Mutating a minibinder against a DUF86 domain-containing protein

The target was a DUF86 domain-containing protein from Pseudomonadota.

Target sequence: MDIPPQPEGFSELCERVGLAMMLGQKVQYALAGYFATHSRVRKQVNLEDAKAQMEKHLSKAMGHVIGAIEESDSLPEVVWEKVKAFQDERNWLVHDFDEEATPFLSRGERIPEYLARMEEIARSAVELMELLDAEGSKLVPGVVT

Starting binder sequence: MKFKFKSSEEFIEFAKKFAEKQGISPGNLSEIVERVIKELEKEAEKGNSDEYENAILYAEFVFSSRPNLDLLQ

The two are predicted to dock like this:
């Protein structure tokens, strides 16, 4: 059984899709950790409940933790706008990309366009993880004994 | 045990040093994280302040979002 012929650049695109998907998952982890920490620091939950919230948000779709952050207004507006933009792009990647792209990719068309979009998703994910790390660090002082 | 850090990178370096003292391989990040959190839980149980509890969640936050990022370099 032969592997079907692949258009030029398709293998590279698959690699970039995989990277974008993996980084999207890390953004969800960062959001879940940030929200749980923010809730605990403000004493809205105890430690046990904060851990349960984090585990729950890690096991569900990213929209659940994003909705929780929206309701609590727990992120600066600039960071929150980037979270919403990233959610839109990740939703496109997860739900729409394959159906949208298949007719073009089967003809070897638009591969540079999709490569660029995957690269942008990956770059924005890394940026957002860095922003969430910075915001999370502001919530928790170091422990000194 | 003392926990003092200015950044997530500094915290990760602290956690690795702590693990070496415990005989844990520096490459076994999940075991390192478990042991650090266990020690912080002990400190929190001594009638300690919210600071140790917040540090536990920060540790989970850092290690949930950072370990796979290092693999992508």
């Amino acid at each position: 059984m032969d592997i079907p012929p692949q258009p030029e650049g398709f293998s590279e695109l698959c690699e970039r899709v995989g990277l974008a998907m993996m980084l999207g998952q890390k953004v969800q982890y960062a959001l879940a950790g940030y929200f749980a920490t923010h809730s605990r620091v403000r004493k809205q939950v105890n430690l046990e409940d904060a851990k349960a919230q984090m585990e729950k948000h890690l096991s569900k779709a990213m929209g659940h933790v994003i909705g929780a952050i929206e309701e609590s207004d727990s992120l600066p507006e600039v960071v929150w706008e980037k979270v919403k933009a990233f959610q839109d792009e990740r939703n496109w990647l997860v739900h729409d990309f394959d159906e949208e792209a298949t007719p073009f990719l089967s003809r070897g068309e638009r591969i540079p366009e999709y490569l660029a979009r995957m690269e942008e998703i990956a770059r924005s994910a890394v940026e957002l993880m860095e922003l969430l790390d910075a915001e999370g660090s502001k919530l928790v002082p170091g422990v000194v004994t | 045990m003392k926990f003092k850090f200015k950044s997530s990178e500094e915290f990760i370096e602290f956690a690795k040093k702590f693990a070496e003292k415990q005989g844990i391989s520096p490459g076994n990040l999940s075991e390192i994280v478990e042991r650090v959190i266990k020690e912080l839980e002990k400190e929190a149980e001594k009638g300690n302040s919210d600071e140790y509890e917040n540090a536990i969640l920060y540790a989970e936050f850092v290690f949930s979002s950072r370990p796979n990022l290092d693999l992508l370099q």

All structures and mutation effects here were inferred from computational predictions, not measured.

The first mutant carried K2Q/F3Y/E41P, in the binder's opening loop and second helix. The starting design had no reliable placement on the target, so the old residues had no contacts to assign. This mutant ranked lower, leaving the start as our reference, the best design so far. It could not be placed either, so contacts offered no explanation.

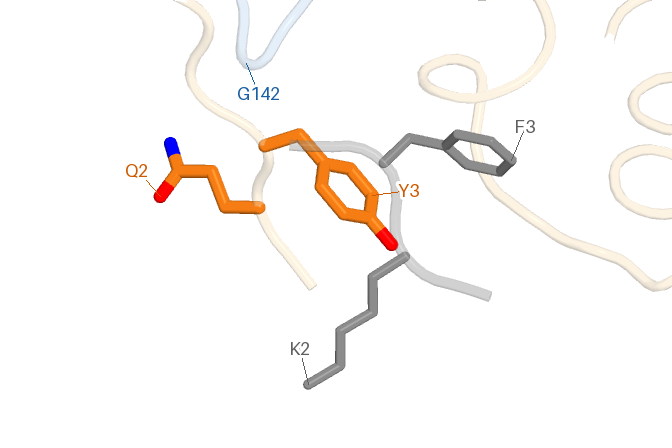
F3Y and K2Q near target Gly142, with the old binder overlaid on the new pose; old side chains are gray, new ones orange and target residues blue. The close-ups each come from a single predicted structure, whose polar contacts are dashed; the text follows the consensus of the predictions, so the two can differ.

Next came L57I, in the third helix of the still unplaced binder. Predicted affinity increased, and this became the reference. Ile57 nestled among target Ala36, Thr37, Arg40, Ala50, Lys51 and Met54. Isoleucine is the same size as leucine but branches closer to the backbone, so shape probably made the difference.

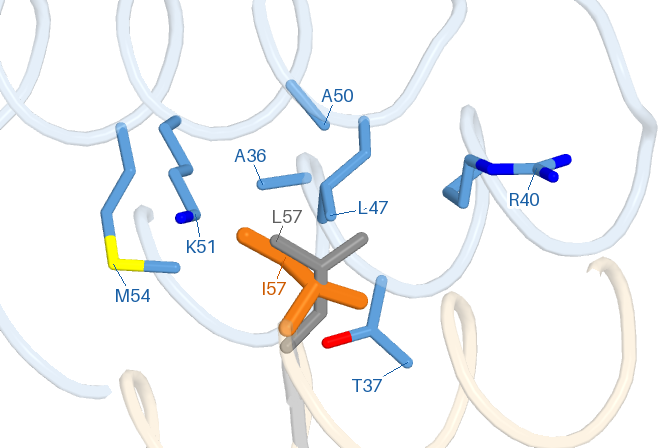
L57I among target Ala36, Thr37, Arg40, Leu47, Ala50, Lys51 and Met54.

E41W/E53Q replaced two binder glutamates. Glu41 had formed a salt bridge with target Lys51, and Glu53 another with Arg40 while touching Leu47. The mutant ranked lower and had no dependable pose. Losing charge pairing was a plausible cause, though neither mutation was tested alone.

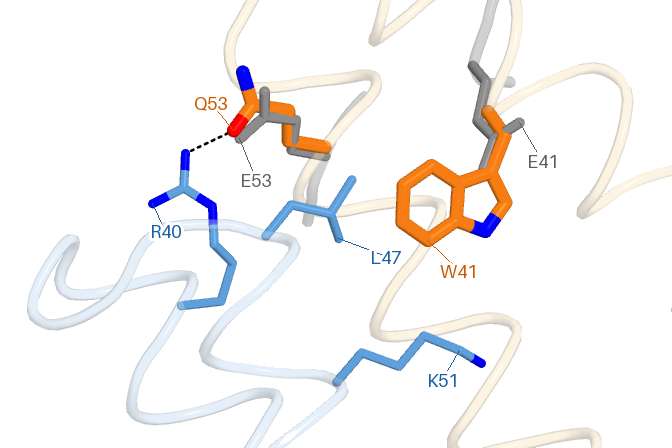
E41W/E53Q with target Arg40, Leu47 and Lys51.

Y58N changed a tyrosine that lay against target Thr37, Gly136, Ser137 and Val140. Predicted affinity decreased sharply, and the binder's placement became uncertain. A small, polar asparagine presumably could not cover the surface that the ring had.

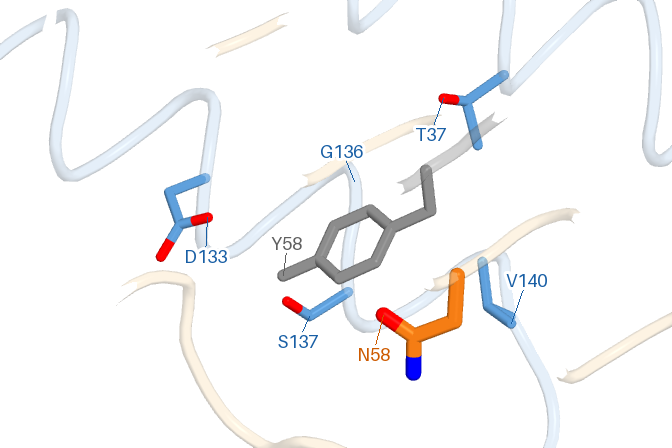
Y58N beside target Thr37, Asp133, Gly136, Ser137 and Val140.

With Q22K we moved to the binder's first helix, where Gln22 had no consistent partner on the target. The ranking was essentially unchanged, and the reference stayed. Although the backbone of binder Ser7 gained a hydrogen bond to target Ser137, Lys22 itself remained unengaged, which likely explained the tie.

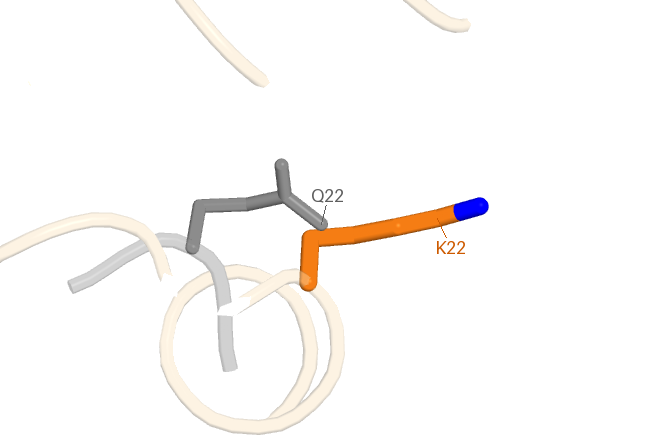
Q22K, with the old binder overlaid on the new pose and no target residue close enough to show.

S8K/F61W/L72I altered three contacts at once. Ser8 had hydrogen-bonded to target Asp133, Phe61 had rested on Ala30 and Gly33, and Leu72 on Leu23. Together they were predicted to destabilize the complex, and no clear pose survived. The lost hydroxyl, the larger ring or the altered branching could each have contributed.

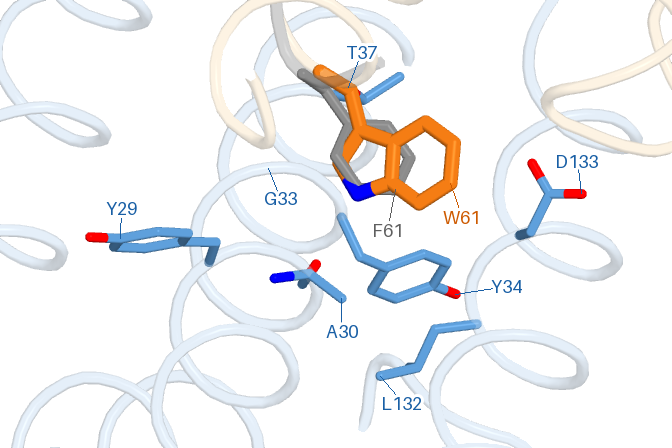
F61W near target Ala30, Gly33 and Tyr34, with the mutant overlaid on the earlier pose.

In R35K/S64V, neither old residue had a lasting contact with the target. This mutant ranked higher and took over as the reference. Val64 now met target Met54, and binder Glu60 shifted its packing from Lys51 to Met54, while Lys35 stayed out of contact. Valine's nonpolar fit against methionine seemed the likelier contributor, but it was not isolated.

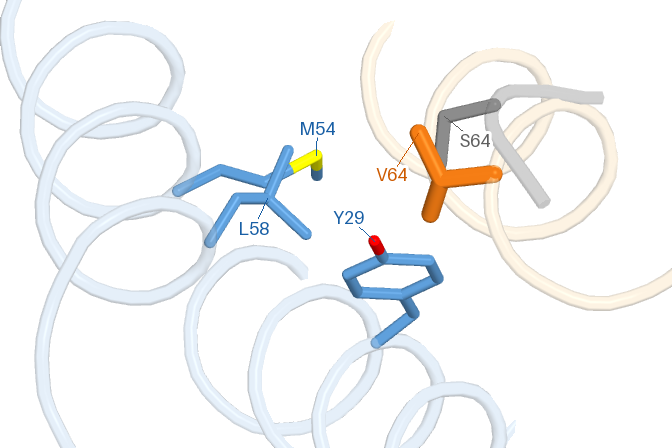
S64V beside target Tyr29, Met54 and Leu58.

E39S/N68G replaced Glu39, which had no regular target contact, and Asn68, a loop residue leaning on target Lys26. The pair was predicted to stabilize the complex, and both were kept. Gly68 only grazed target Lys26 and Met129, but binder Leu69 gained Glu130 and Asp133, and binder Phe3 replaced Phe5 against target Val143. Glycine's flexibility may have let the loop settle differently.

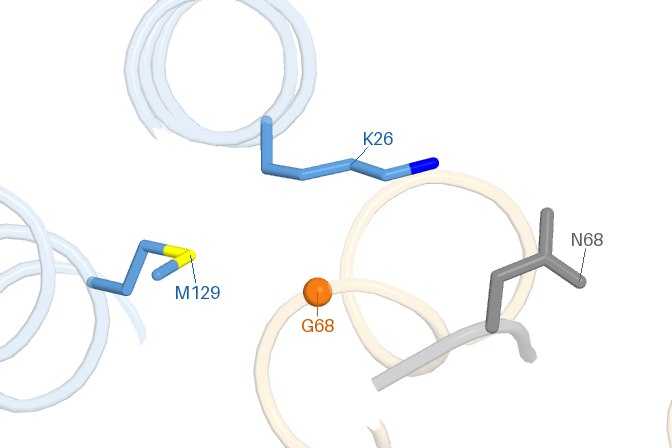
N68G near target Lys26 and Met129, with the old binder overlaid on the new pose.

Then came A55Y/F61W. Ala55 had brushed target Val140 and Val143, while Phe61 had covered Ala30, Gly33, Tyr34 and Gly136. Predicted affinity decreased. Yet Tyr55 packed against target Val140, Gly142 and Val143, Trp61 reached Leu132, and they hydrogen-bonded to the backbone of Gly142 and Ala30, respectively. Elsewhere, binder Phe3, Ile57 and Tyr58 lost their respective contacts with Val143, Leu47 and Gly136, suggesting that the added bulk disturbed existing packing.

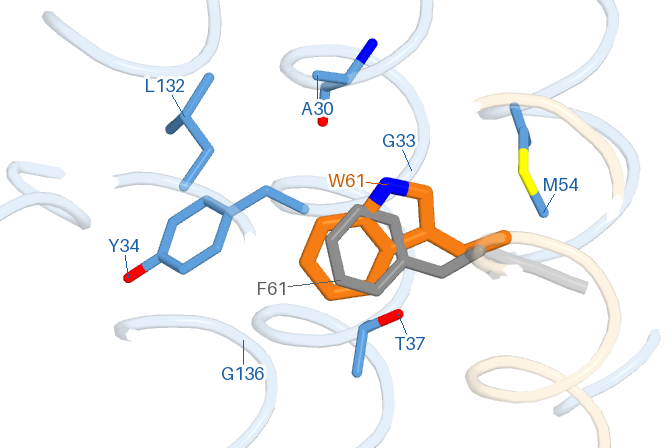
F61W among target Ala30, Gly33, Tyr34, Leu132 and Gly136.

I57L/G68L changed the isoleucine seated between target Ala36, Leu47, Met54 and their neighbors, and the glycine skimming Lys26 and Met129. The mutant ranked far lower, with no trustworthy placement. That fitted the earlier preference for isoleucine at binder position 57, although Leu68 may have added to the cost.

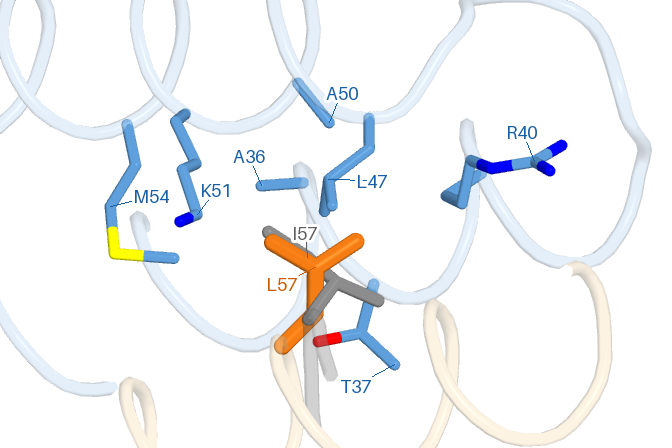
I57L among target Ala36, Thr37, Arg40, Leu47, Ala50, Lys51 and Met54.

V33I/F61G enlarged a binder valine lacking steady target contact and removed the ring lying on target Ala30, Gly33, Tyr34 and Gly136. Predicted affinity increased, giving a new reference. Ile33 stayed unengaged, and Gly61 scarcely met target Gly33 and Met54. However, binder Glu41 gained a salt bridge to Lys51, Ser65 reached Tyr29, and the Pro67 backbone hydrogen-bonded to Lys26, while Tyr58 and Leu69 gave up some packing. Perhaps removing the ring let the helix seat better.

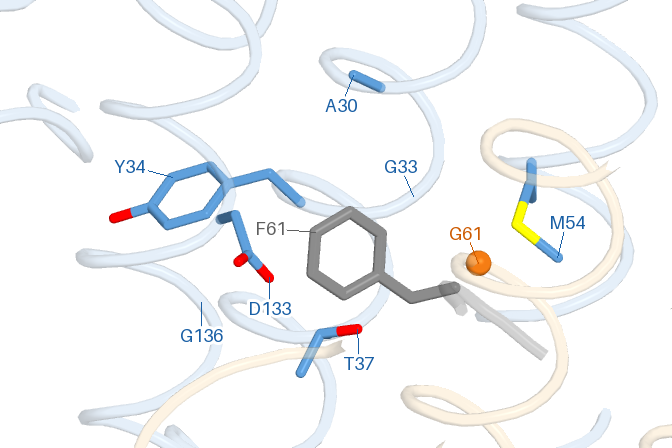
F61G facing target Ala30, Gly33, Tyr34, Met54 and Gly136.

I24V/V62L involved two binder residues with no persistent target contacts. Predicted affinity hardly moved, and neither was retained. Leu62 just reached target Asp133. Binder Phe5 gained backbone hydrogen bonds to target Val143 and Thr145 as binder Phe3 and Ser8 lost theirs to Val143 and Asp133, possibly an even trade.

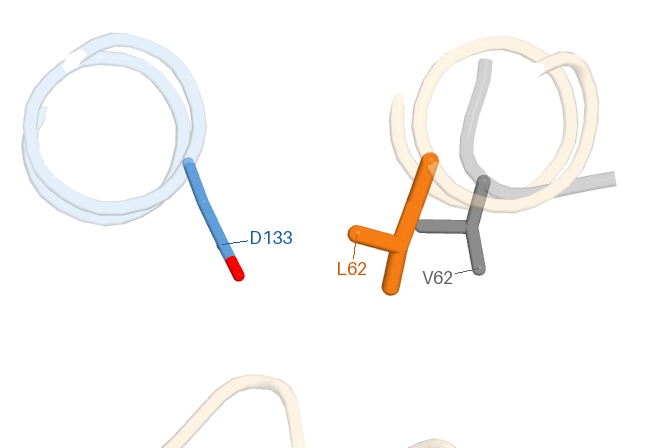
V62L beside target Asp133.

In M1G/R66H, Met1 had shared a backbone hydrogen bond with target Thr145, and Arg66 had lightly touched Asp133. This one ranked lower. Gly1 kept the bond, His66 grazed target Lys26 instead, and binder Lys2 picked up Gly142. Losing a positive charge near the aspartate may have mattered, but the contacts gave no clear answer.

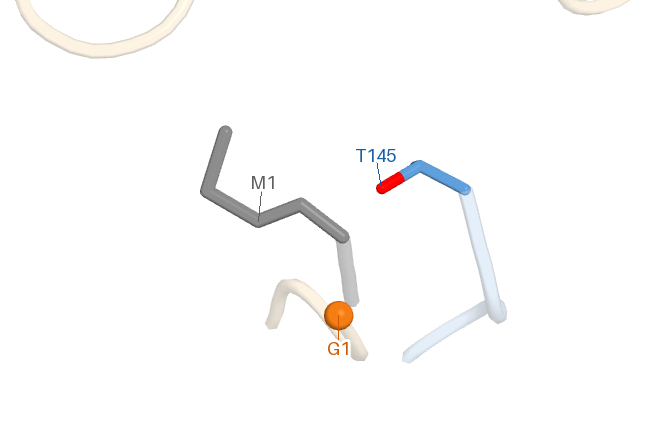
M1G beside target Thr145.

M1G/F14Y/N54K changed Met1, bonded to target Thr145, along with Phe14, which lay on Val143 and Thr145, and Asn54, which touched Val41. The combination was predicted to stabilize the complex and became the reference. Gly1 added hydrogen bonding to target Thr145, and Tyr14 kept only Thr145. Lys54 spanned target Val41 and Pro141, while binder Glu51 gained Pro141 and Tyr58 regained Gly136. Lysine's longer reach may have helped, though no mutation could be credited alone.

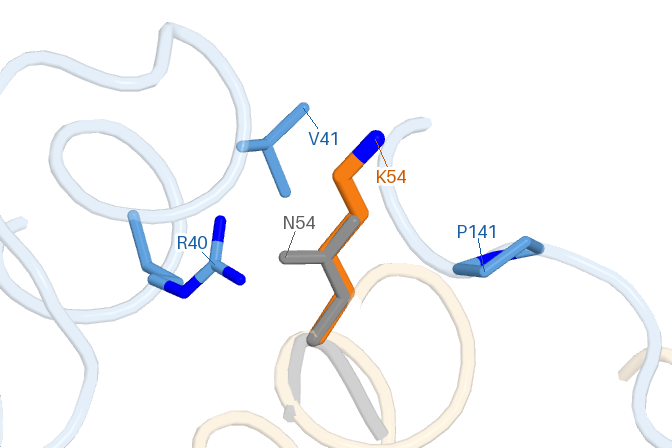
N54K near target Arg40, Val41 and Pro141.

L40Q/L69I replaced two leucines, the first in slight contact with target Val143 and the second resting on Met129. Predicted affinity decreased. Gln40 packed against target Val143 and hydrogen-bonded to the Val144 backbone, but Ile69 switched to Lys26, and binder Tyr58 lost Gly136. The lost packing may have outweighed the gains.

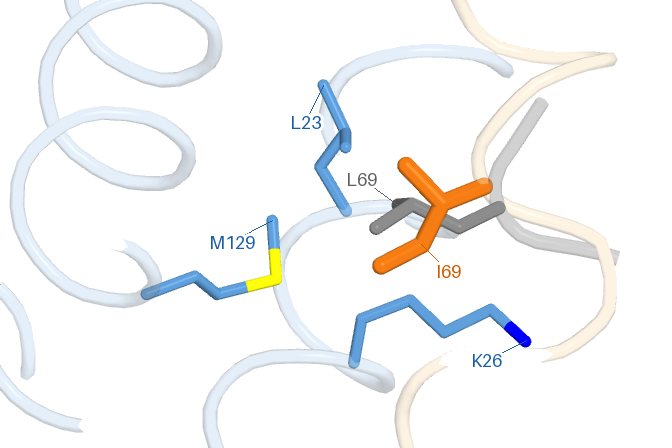
L69I near target Leu23, Lys26 and Met129.

E41Q/E53A/G61P changed the glutamates paired with target Lys51 and Arg40, and the glycine close to Gly33 and Met54. It was predicted to destabilize the complex severely, leaving no reliable pose. Both negative charges were gone, and proline tends to disrupt a helix, so either effect could have been responsible.

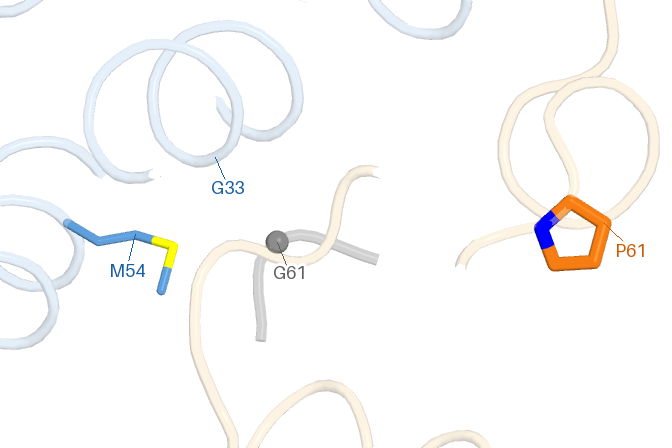
G61P near target Gly33 and Met54, with the mutant overlaid on the earlier pose.

E60T shortened a glutamate that lay against target Lys51 and Met54 and formed a salt bridge with the lysine. It ranked about level with the reference and was not carried forward. Thr60 kept the Met54 contact. The bridge seemed dispensable, perhaps because binder Glu41 also paired with Lys51.

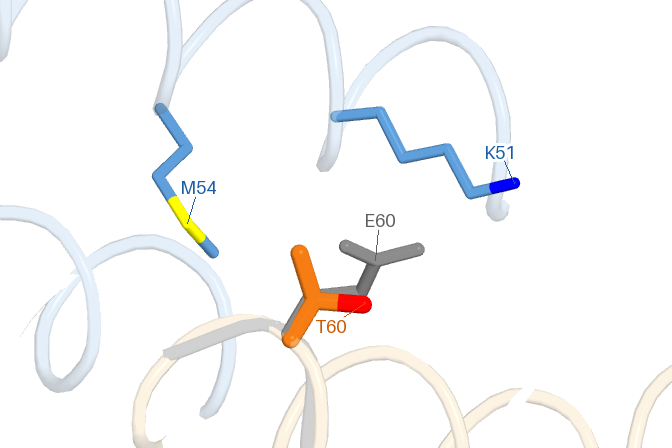
E60T beside target Lys51 and Met54.

The best design was therefore the reference established by M1G/F14Y/N54K. Carrying M1G/F14Y/V33I/R35K/E39S/N54K/L57I/F61G/S64V/N68G in all, it ranked far higher than the start and had a confidently predicted interface.

Final binder sequence: GKFKFKSSEEFIEYAKKFAEKQGISPGNLSEIIEKVIKSLEKEAEKGNSDEYEKAIIYAEGVFVSRPGLDLLQ

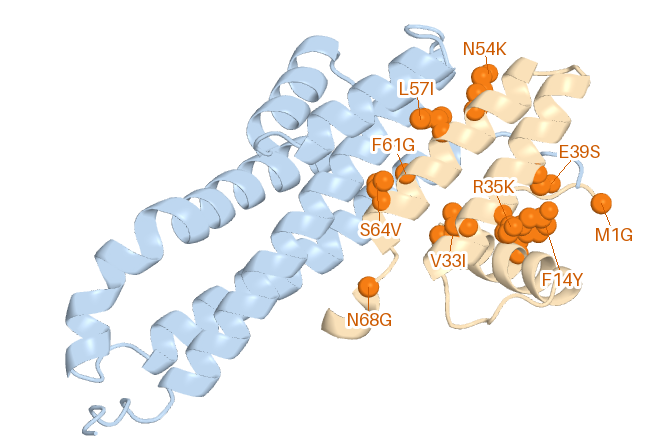
The final complex, with the target pale blue, the binder pale orange and side chains that differ from the start as orange spheres.

So what did this target want? The predictions favored an interface built on the binder's third helix, above all a beta-branched isoleucine at 57, among target Ala36, Thr37, Leu47 and Met54, and an aromatic tyrosine at 58, against Gly136 and Val140. Less directly, combined mutations supported glutamates at binder positions 41 and 53 facing target Lys51 and Arg40, a small hydrophobic residue at 64 against Met54, lysine at 54 reaching Pro141, and glycines at 61 and 68. At the edges, the favored design kept Leu69 on target Met129 and backbone hydrogen bonds from its opening loop to Val143 and Thr145.

The predictions argued against leucine at binder position 57 and asparagine at 58 and, in combinations, against tryptophan or proline at 61 and the loss of both Glu41 and Glu53. They also cautioned against gaining new contacts at the expense of the packing around Ile57 and Tyr58.